# Side-chain changes in a minibinder against minor tail protein U

The target was minor tail protein U from Pasteurellaceae, possibly a single domain of it.

Target sequence: MLIHNKIRQEVINFLSGEIEEVTYFHNGLPKILNLDDELPMIAVYLNGAEGQPVTIGNIEWEADLVILTYLPFHQGEAVLDELNEKINQAILFHDFDNFSLTADFNQSYDYEYDTENNAWVSSALTYRVRYQFQTLNHKENANV

Starting binder sequence: SAEARREEAIRNIRFILSTFERVVEQHNADPEIARKAREVAARGLETAAEEEVLSALRRYYREIRAQ

Every structure and binding outcome described here was computed, and none was measured in an experiment.

## Trial 1: Y61R

Tyr61, on the binder's third helix, hydrogen-bonded to the target's Glu18 and packed against its Phe93. Replacing it with arginine was predicted to destabilize the complex severely, and the starting design remained the lead. No reliable binding arrangement emerged. Arginine could in principle pair with glutamate, but its flexible chain was probably a poor substitute for a ring beside Phe93.

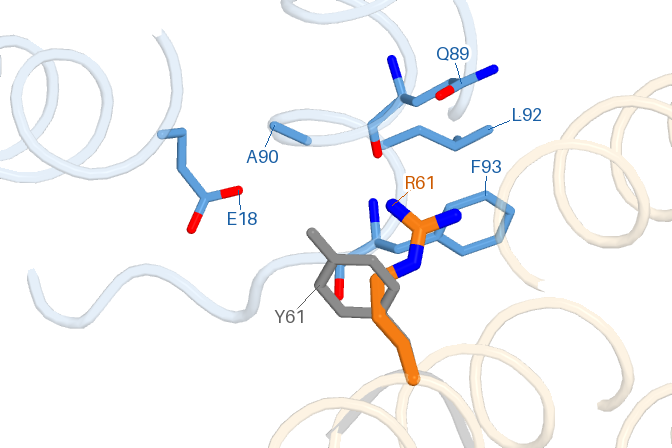
Y61R laid onto the earlier design's pose near target Glu18, Gln89 and Phe93, with the old side chain gray, the new one orange and target residues blue. In every panel, a dashed line is a polar contact in that particular model; the text goes by what most predictions agree on, which may be fewer bonds.

## Trial 2: V23A

Val23, on the binder's first helix, lay against target Gln89 and Phe93. With alanine there, predicted affinity rose sharply, and the variant became the current lead. Ala23 touched only Gln89, but other binder residues gained target contacts: Glu8 with Ala103, Phe15 with Leu92 and Thr19 with Gln89. A smaller side chain that favors helices may have let this helix settle more closely.

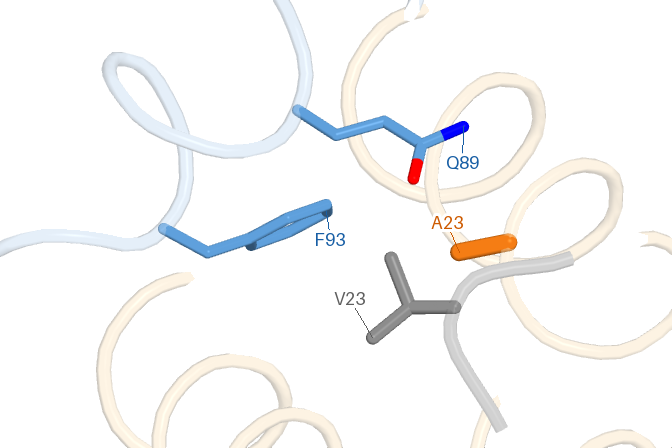
V23A beside target Gln89 and Phe93.

## Trial 3: F20I

Phe20, on the first helix, rested against target Phe93. The change to isoleucine was predicted to be highly damaging and was discarded. The variant could not be placed on the target with any certainty. Isoleucine is hydrophobic, but its branch next to the backbone may have been the wrong shape for this site.

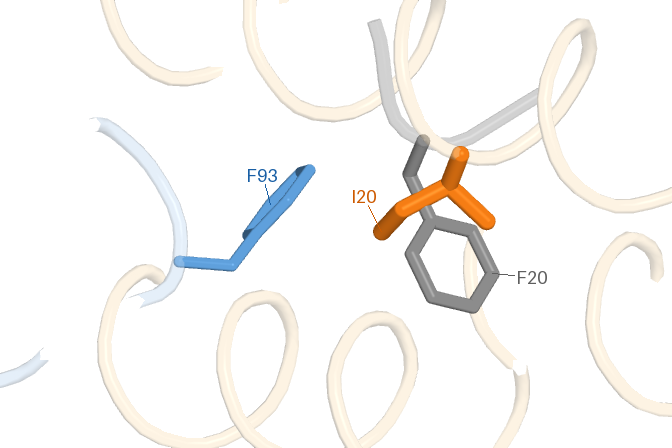
F20I laid onto the earlier design's pose at target Phe93.

## Trial 4: L57I

Leu57, on the third helix, only grazed target Phe93. Isoleucine was predicted to be tolerated, and the current lead was retained. Ile57 met Phe93 more fully without evident benefit, suggesting that either hydrophobic shape could serve here.

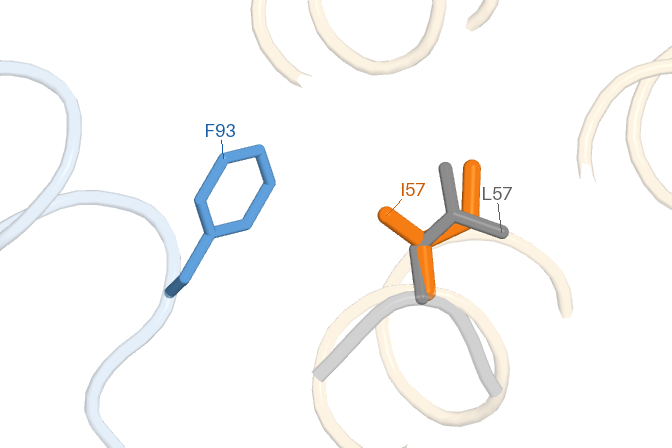
L57I beside target Phe93.

## Trial 5: E8D

Glu8, early in the first helix, touched target Ala103. Shortening it to aspartate left predicted affinity essentially unchanged, and the mutation was not kept. Asp8 sat near the target's Asp104, also negatively charged. The lack of a clear penalty suggested a peripheral position where water could screen the repulsion.

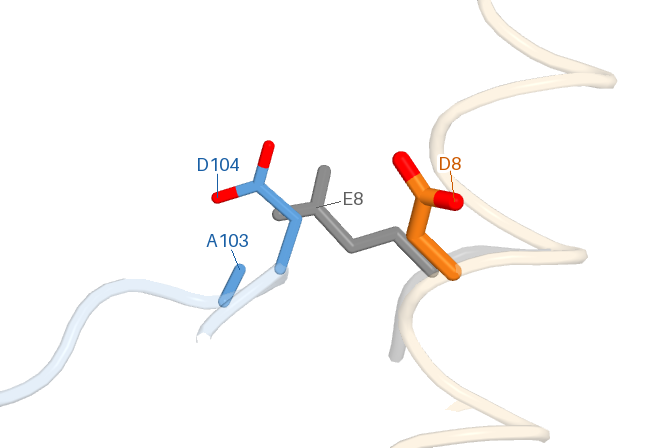
E8D near target Ala103 and Asp104.

## Trial 6: H27Y

His27, further along the first helix, made only glancing contact with target Gln89. The modelled interface improved with tyrosine, and this variant took over as the current lead.

Tyr27 packed against target Lys86, whose long hydrocarbon stem suits an aromatic ring. Binder Gln26 also reached Lys86 and hydrogen-bonded to the backbone of target Glu82, while binder Ile16 met Phe93. These gains apparently outweighed the loss of Glu8's contact with Ala103 and of a hydrogen bond from binder Arg58 to the target's Leu92 backbone.

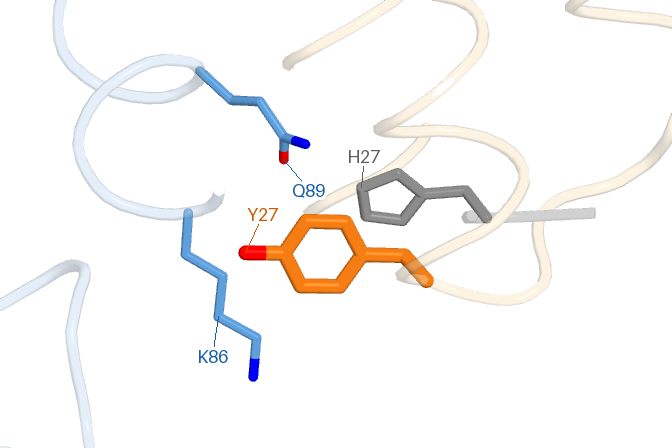
H27Y beside target Lys86 and Gln89.

## Trial 7: Y61F

In the current lead, binder Tyr61 lay across target Gln89, Ala90 and Phe93. Removing its hydroxyl to give phenylalanine lowered predicted affinity, so tyrosine stayed. Phe61 touched the same residues, leaving the decline unexplained by the contacts. The hydroxyl may have had a polar role, although its initial bond to target Glu18 was no longer evident in the lead.

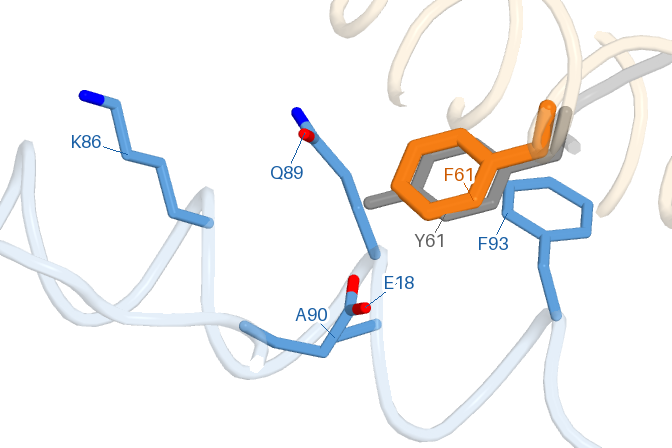
Y61F among target Glu18, Gln89, Ala90 and Phe93.

## Trial 8: L54M

Leu54, on the third helix, packed against target Phe93. Methionine was predicted to be neutral and was not adopted. Met54 reached both Leu92 and Phe93, binder Ile16 shifted from Phe93 to Leu92, and binder Arg58 lost a hydrogen bond to the target's His94 backbone. The flexible side chain seemed to redistribute contacts without net gain.

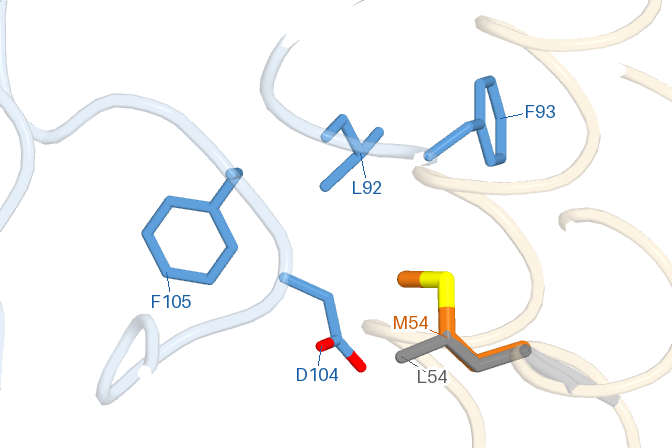
L54M near target Leu92 and Phe93.

## Trial 9: F20L

Binder Phe20, still in contact with target Phe93, was changed to leucine. The modelled interface held steady, and the current lead stood. Leu20 preserved the contact, so an aromatic ring appeared dispensable. Leucine, like phenylalanine, branches farther from the backbone than isoleucine does, which may explain why the two isomers fared so differently.

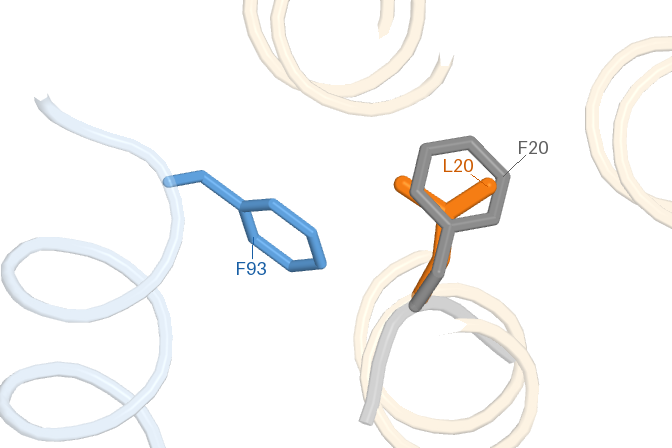
F20L beside target Phe93.

## Trial 10: F15Y

Phe15, on the first helix, packed against Leu92 in a target helix and Phe105 in a target loop. The change to tyrosine was predicted to stabilize the complex and was carried into the current lead.

Tyr15 kept the Phe105 contact, exchanged Leu92 for Asp104, and hydrogen-bonded to target Asn88 and Asn106. A hydroxyl can both donate and accept hydrogen bonds, so it probably suited these amides while the ring continued to supply hydrophobic packing.

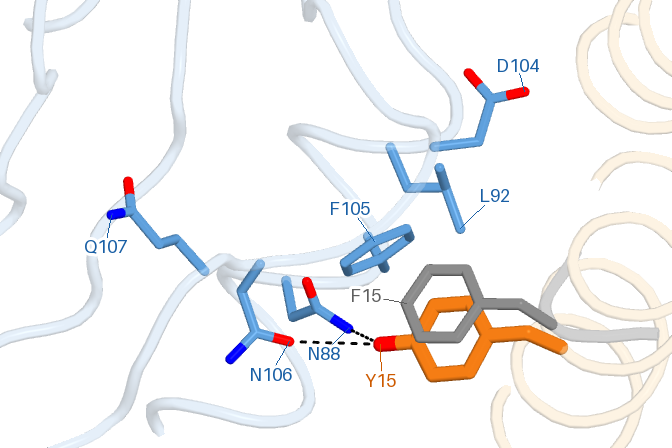
F15Y among target Asn88, Leu92, Asp104, Phe105 and Asn106.

## Trial 11: R22Y

Arg22, on the first helix, lay along target Glu85 and formed a salt bridge with it. Tyrosine made no appreciable difference to predicted affinity and was not retained. Tyr22 kept the packing without the charge pairing. Elsewhere, binder Arg58 stopped packing against target His94, while binder Arg62 gained a salt bridge to target Glu18, which may have offset the losses.

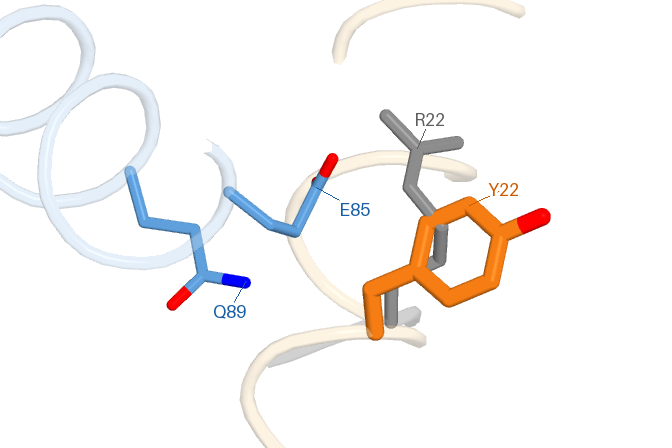
R22Y near target Glu85 and Gln89.

## Trial 12: Y61L

Binder Tyr61, spanning target Gln89, Ala90 and Phe93, was replaced with leucine. The modelled interface deteriorated greatly, and the mutation was rejected. Leu61 touched only Phe93. Although binder Arg58 gained a hydrogen bond to the Phe93 backbone, binder Ala23 lost target Gln89, and both Gln26 and Tyr27 lost target Lys86. The broad ring had probably helped seat the whole binder.

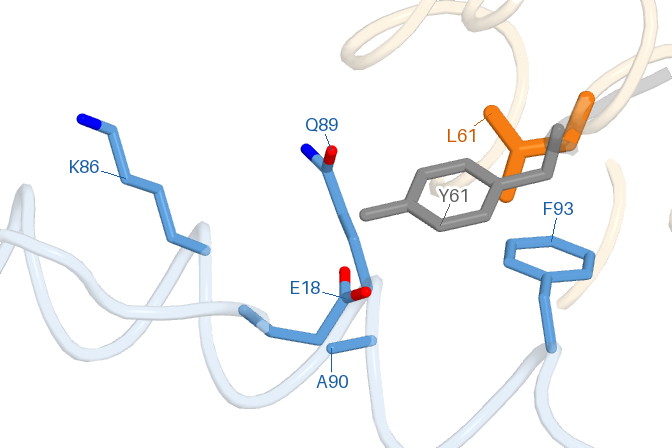
Y61L among target Lys86, Gln89, Ala90 and Phe93.

## Trial 13: R58K

Arg58, on the third helix, lay against target Phe93, His94 and Asp95 and hydrogen-bonded to the His94 backbone. Predicted affinity stayed about level with lysine, leaving the current lead in place.

Lys58 gave up His94 but kept its other contacts and formed a salt bridge with Asp95. Binder Leu54 also reached target Asp104, while Tyr27 parted from Lys86. Either long, positive side chain seemed suited to this loop.

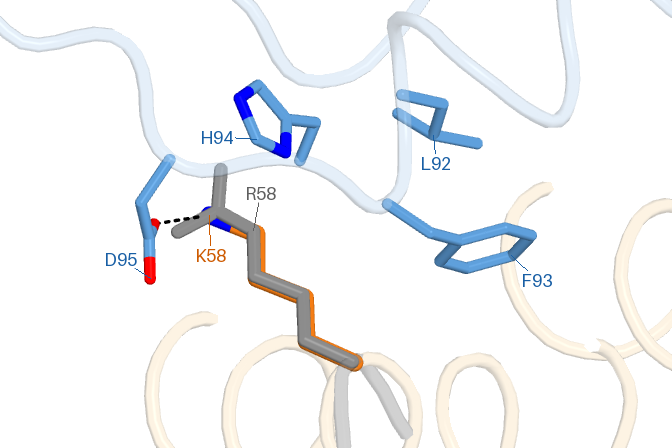
R58K beside target Phe93, His94 and Asp95.

## Trial 14: Y61H

Histidine was substituted for binder Tyr61, which covered target Gln89, Ala90 and Phe93. The mutation was predicted to be very damaging and was set aside. His61 retained only Phe93, and the binder's Tyr27 and Arg58 lost their packing against target Lys86 and His94, respectively. The smaller, more polar ring probably could not cover the same surface.

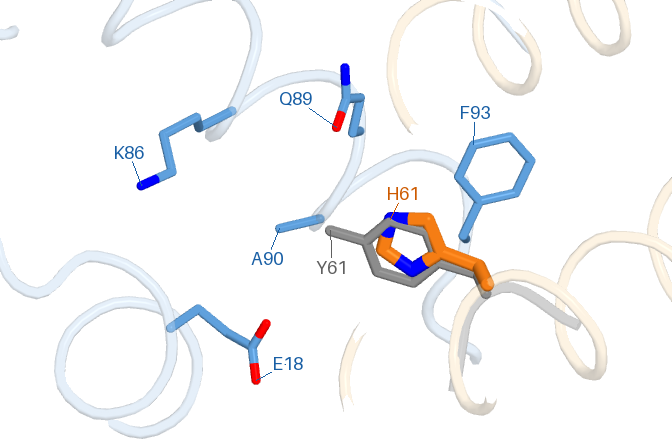
Y61H among target Lys86, Gln89, Ala90 and Phe93.

## Trial 15: Y15W

Binder Tyr15 hydrogen-bonded to target Asn88 and Asn106 and packed against Asp104 and Phe105. With tryptophan, predicted affinity fell steeply, so the current lead kept tyrosine. Trp15 still touched Phe105 and bonded to the Asp104 backbone, but both asparagine bonds disappeared. Since phenylalanine also lacked those bonds, the indole's bulk may have added to the cost.

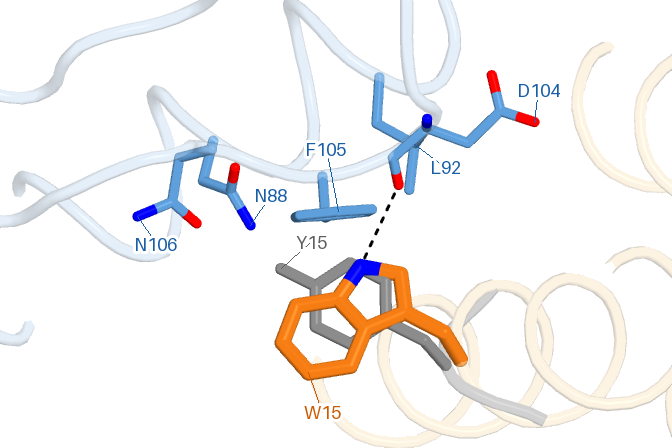
Y15W among target Asn88, Asp104, Phe105 and Asn106.

## Trial 16: R65L

Arg65, near the end of the third helix, held target Glu18 through a salt bridge and a hydrogen bond to its backbone. Leucine was predicted to destabilize the complex greatly and was not kept. Leu65 scarcely reached Glu18, and binder Tyr27 lost target Lys86. A shorter, nonpolar side chain could make neither bond, which probably released an anchor.

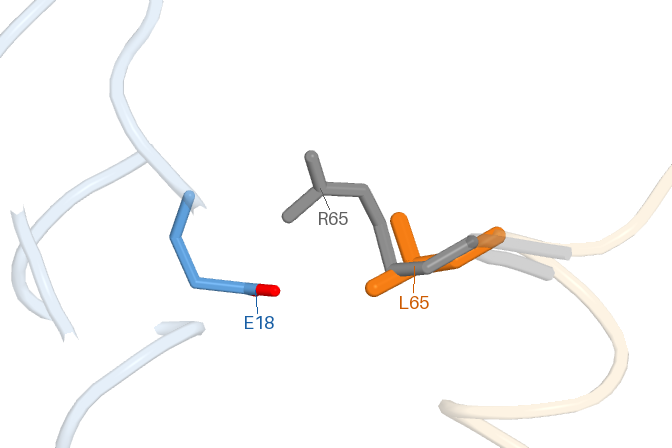
R65L beside target Glu18.

## Trial 17: F20K

Binder Phe20, the neighbor of target Phe93, was mutated to lysine. Predicted affinity dropped drastically, and the current lead was unchanged. No dependable model of the complex resulted. Placing a charge at a hydrophobic site that had accepted phenylalanine and leucine probably disrupted the packing.

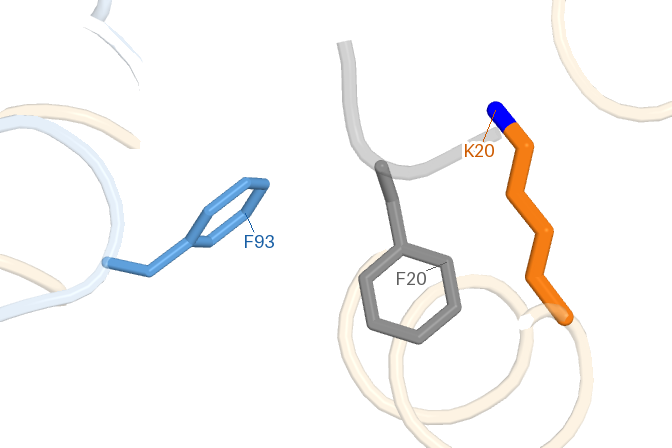
F20K laid onto the earlier design's pose at target Phe93.

## The best design

The best design carried F15Y+V23A+H27Y. Its predicted affinity was far higher than that of the starting binder, and its interface was modelled with confidence.

Final binder sequence: SAEARREEAIRNIRYILSTFERAVEQYNADPEIARKAREVAARGLETAAEEEVLSALRRYYREIRAQ

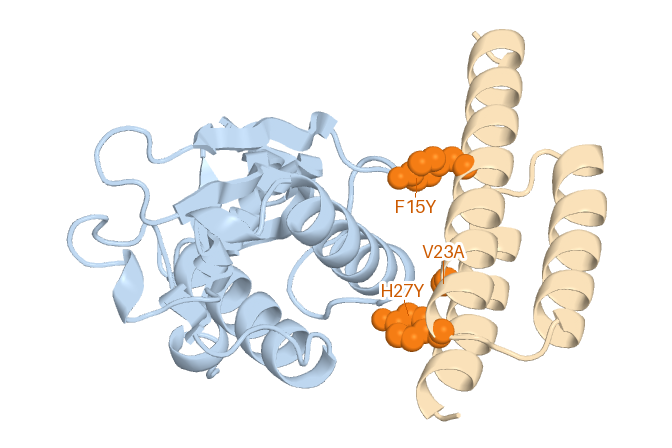
The whole final complex, with the target pale blue, the binder pale orange and side chains that differ from the start shown as orange spheres.

## What the target wants from a binder

The predictions favored a hydrophobic cradle around target Phe93, formed by binder Ile16, Thr19, Phe20, Leu54, Leu57, Arg58 and Tyr61. Position 20 accepted phenylalanine or leucine, while position 54 tolerated methionine and position 57 isoleucine. Position 61, which also covered target Gln89 and Ala90, preferred tyrosine to every alternative tried, even phenylalanine.

Along the first helix, the models favored a small alanine at 23 facing target Gln89, tyrosine at 27 against Lys86, and tyrosine at 15 to pack on Phe105 while bonding to Asn88 and Asn106. On the third helix, they favored arginine at 65 for target Glu18 and accepted either arginine or lysine at 58 near Asp95. The salt bridge from position 22 to target Glu85 appeared replaceable, and position 8 took either acidic residue.

The predictions argued most strongly against isoleucine or lysine at 20, arginine, leucine or histidine at 61, tryptophan at 15, leucine at 65, and the bulkier valine at 23.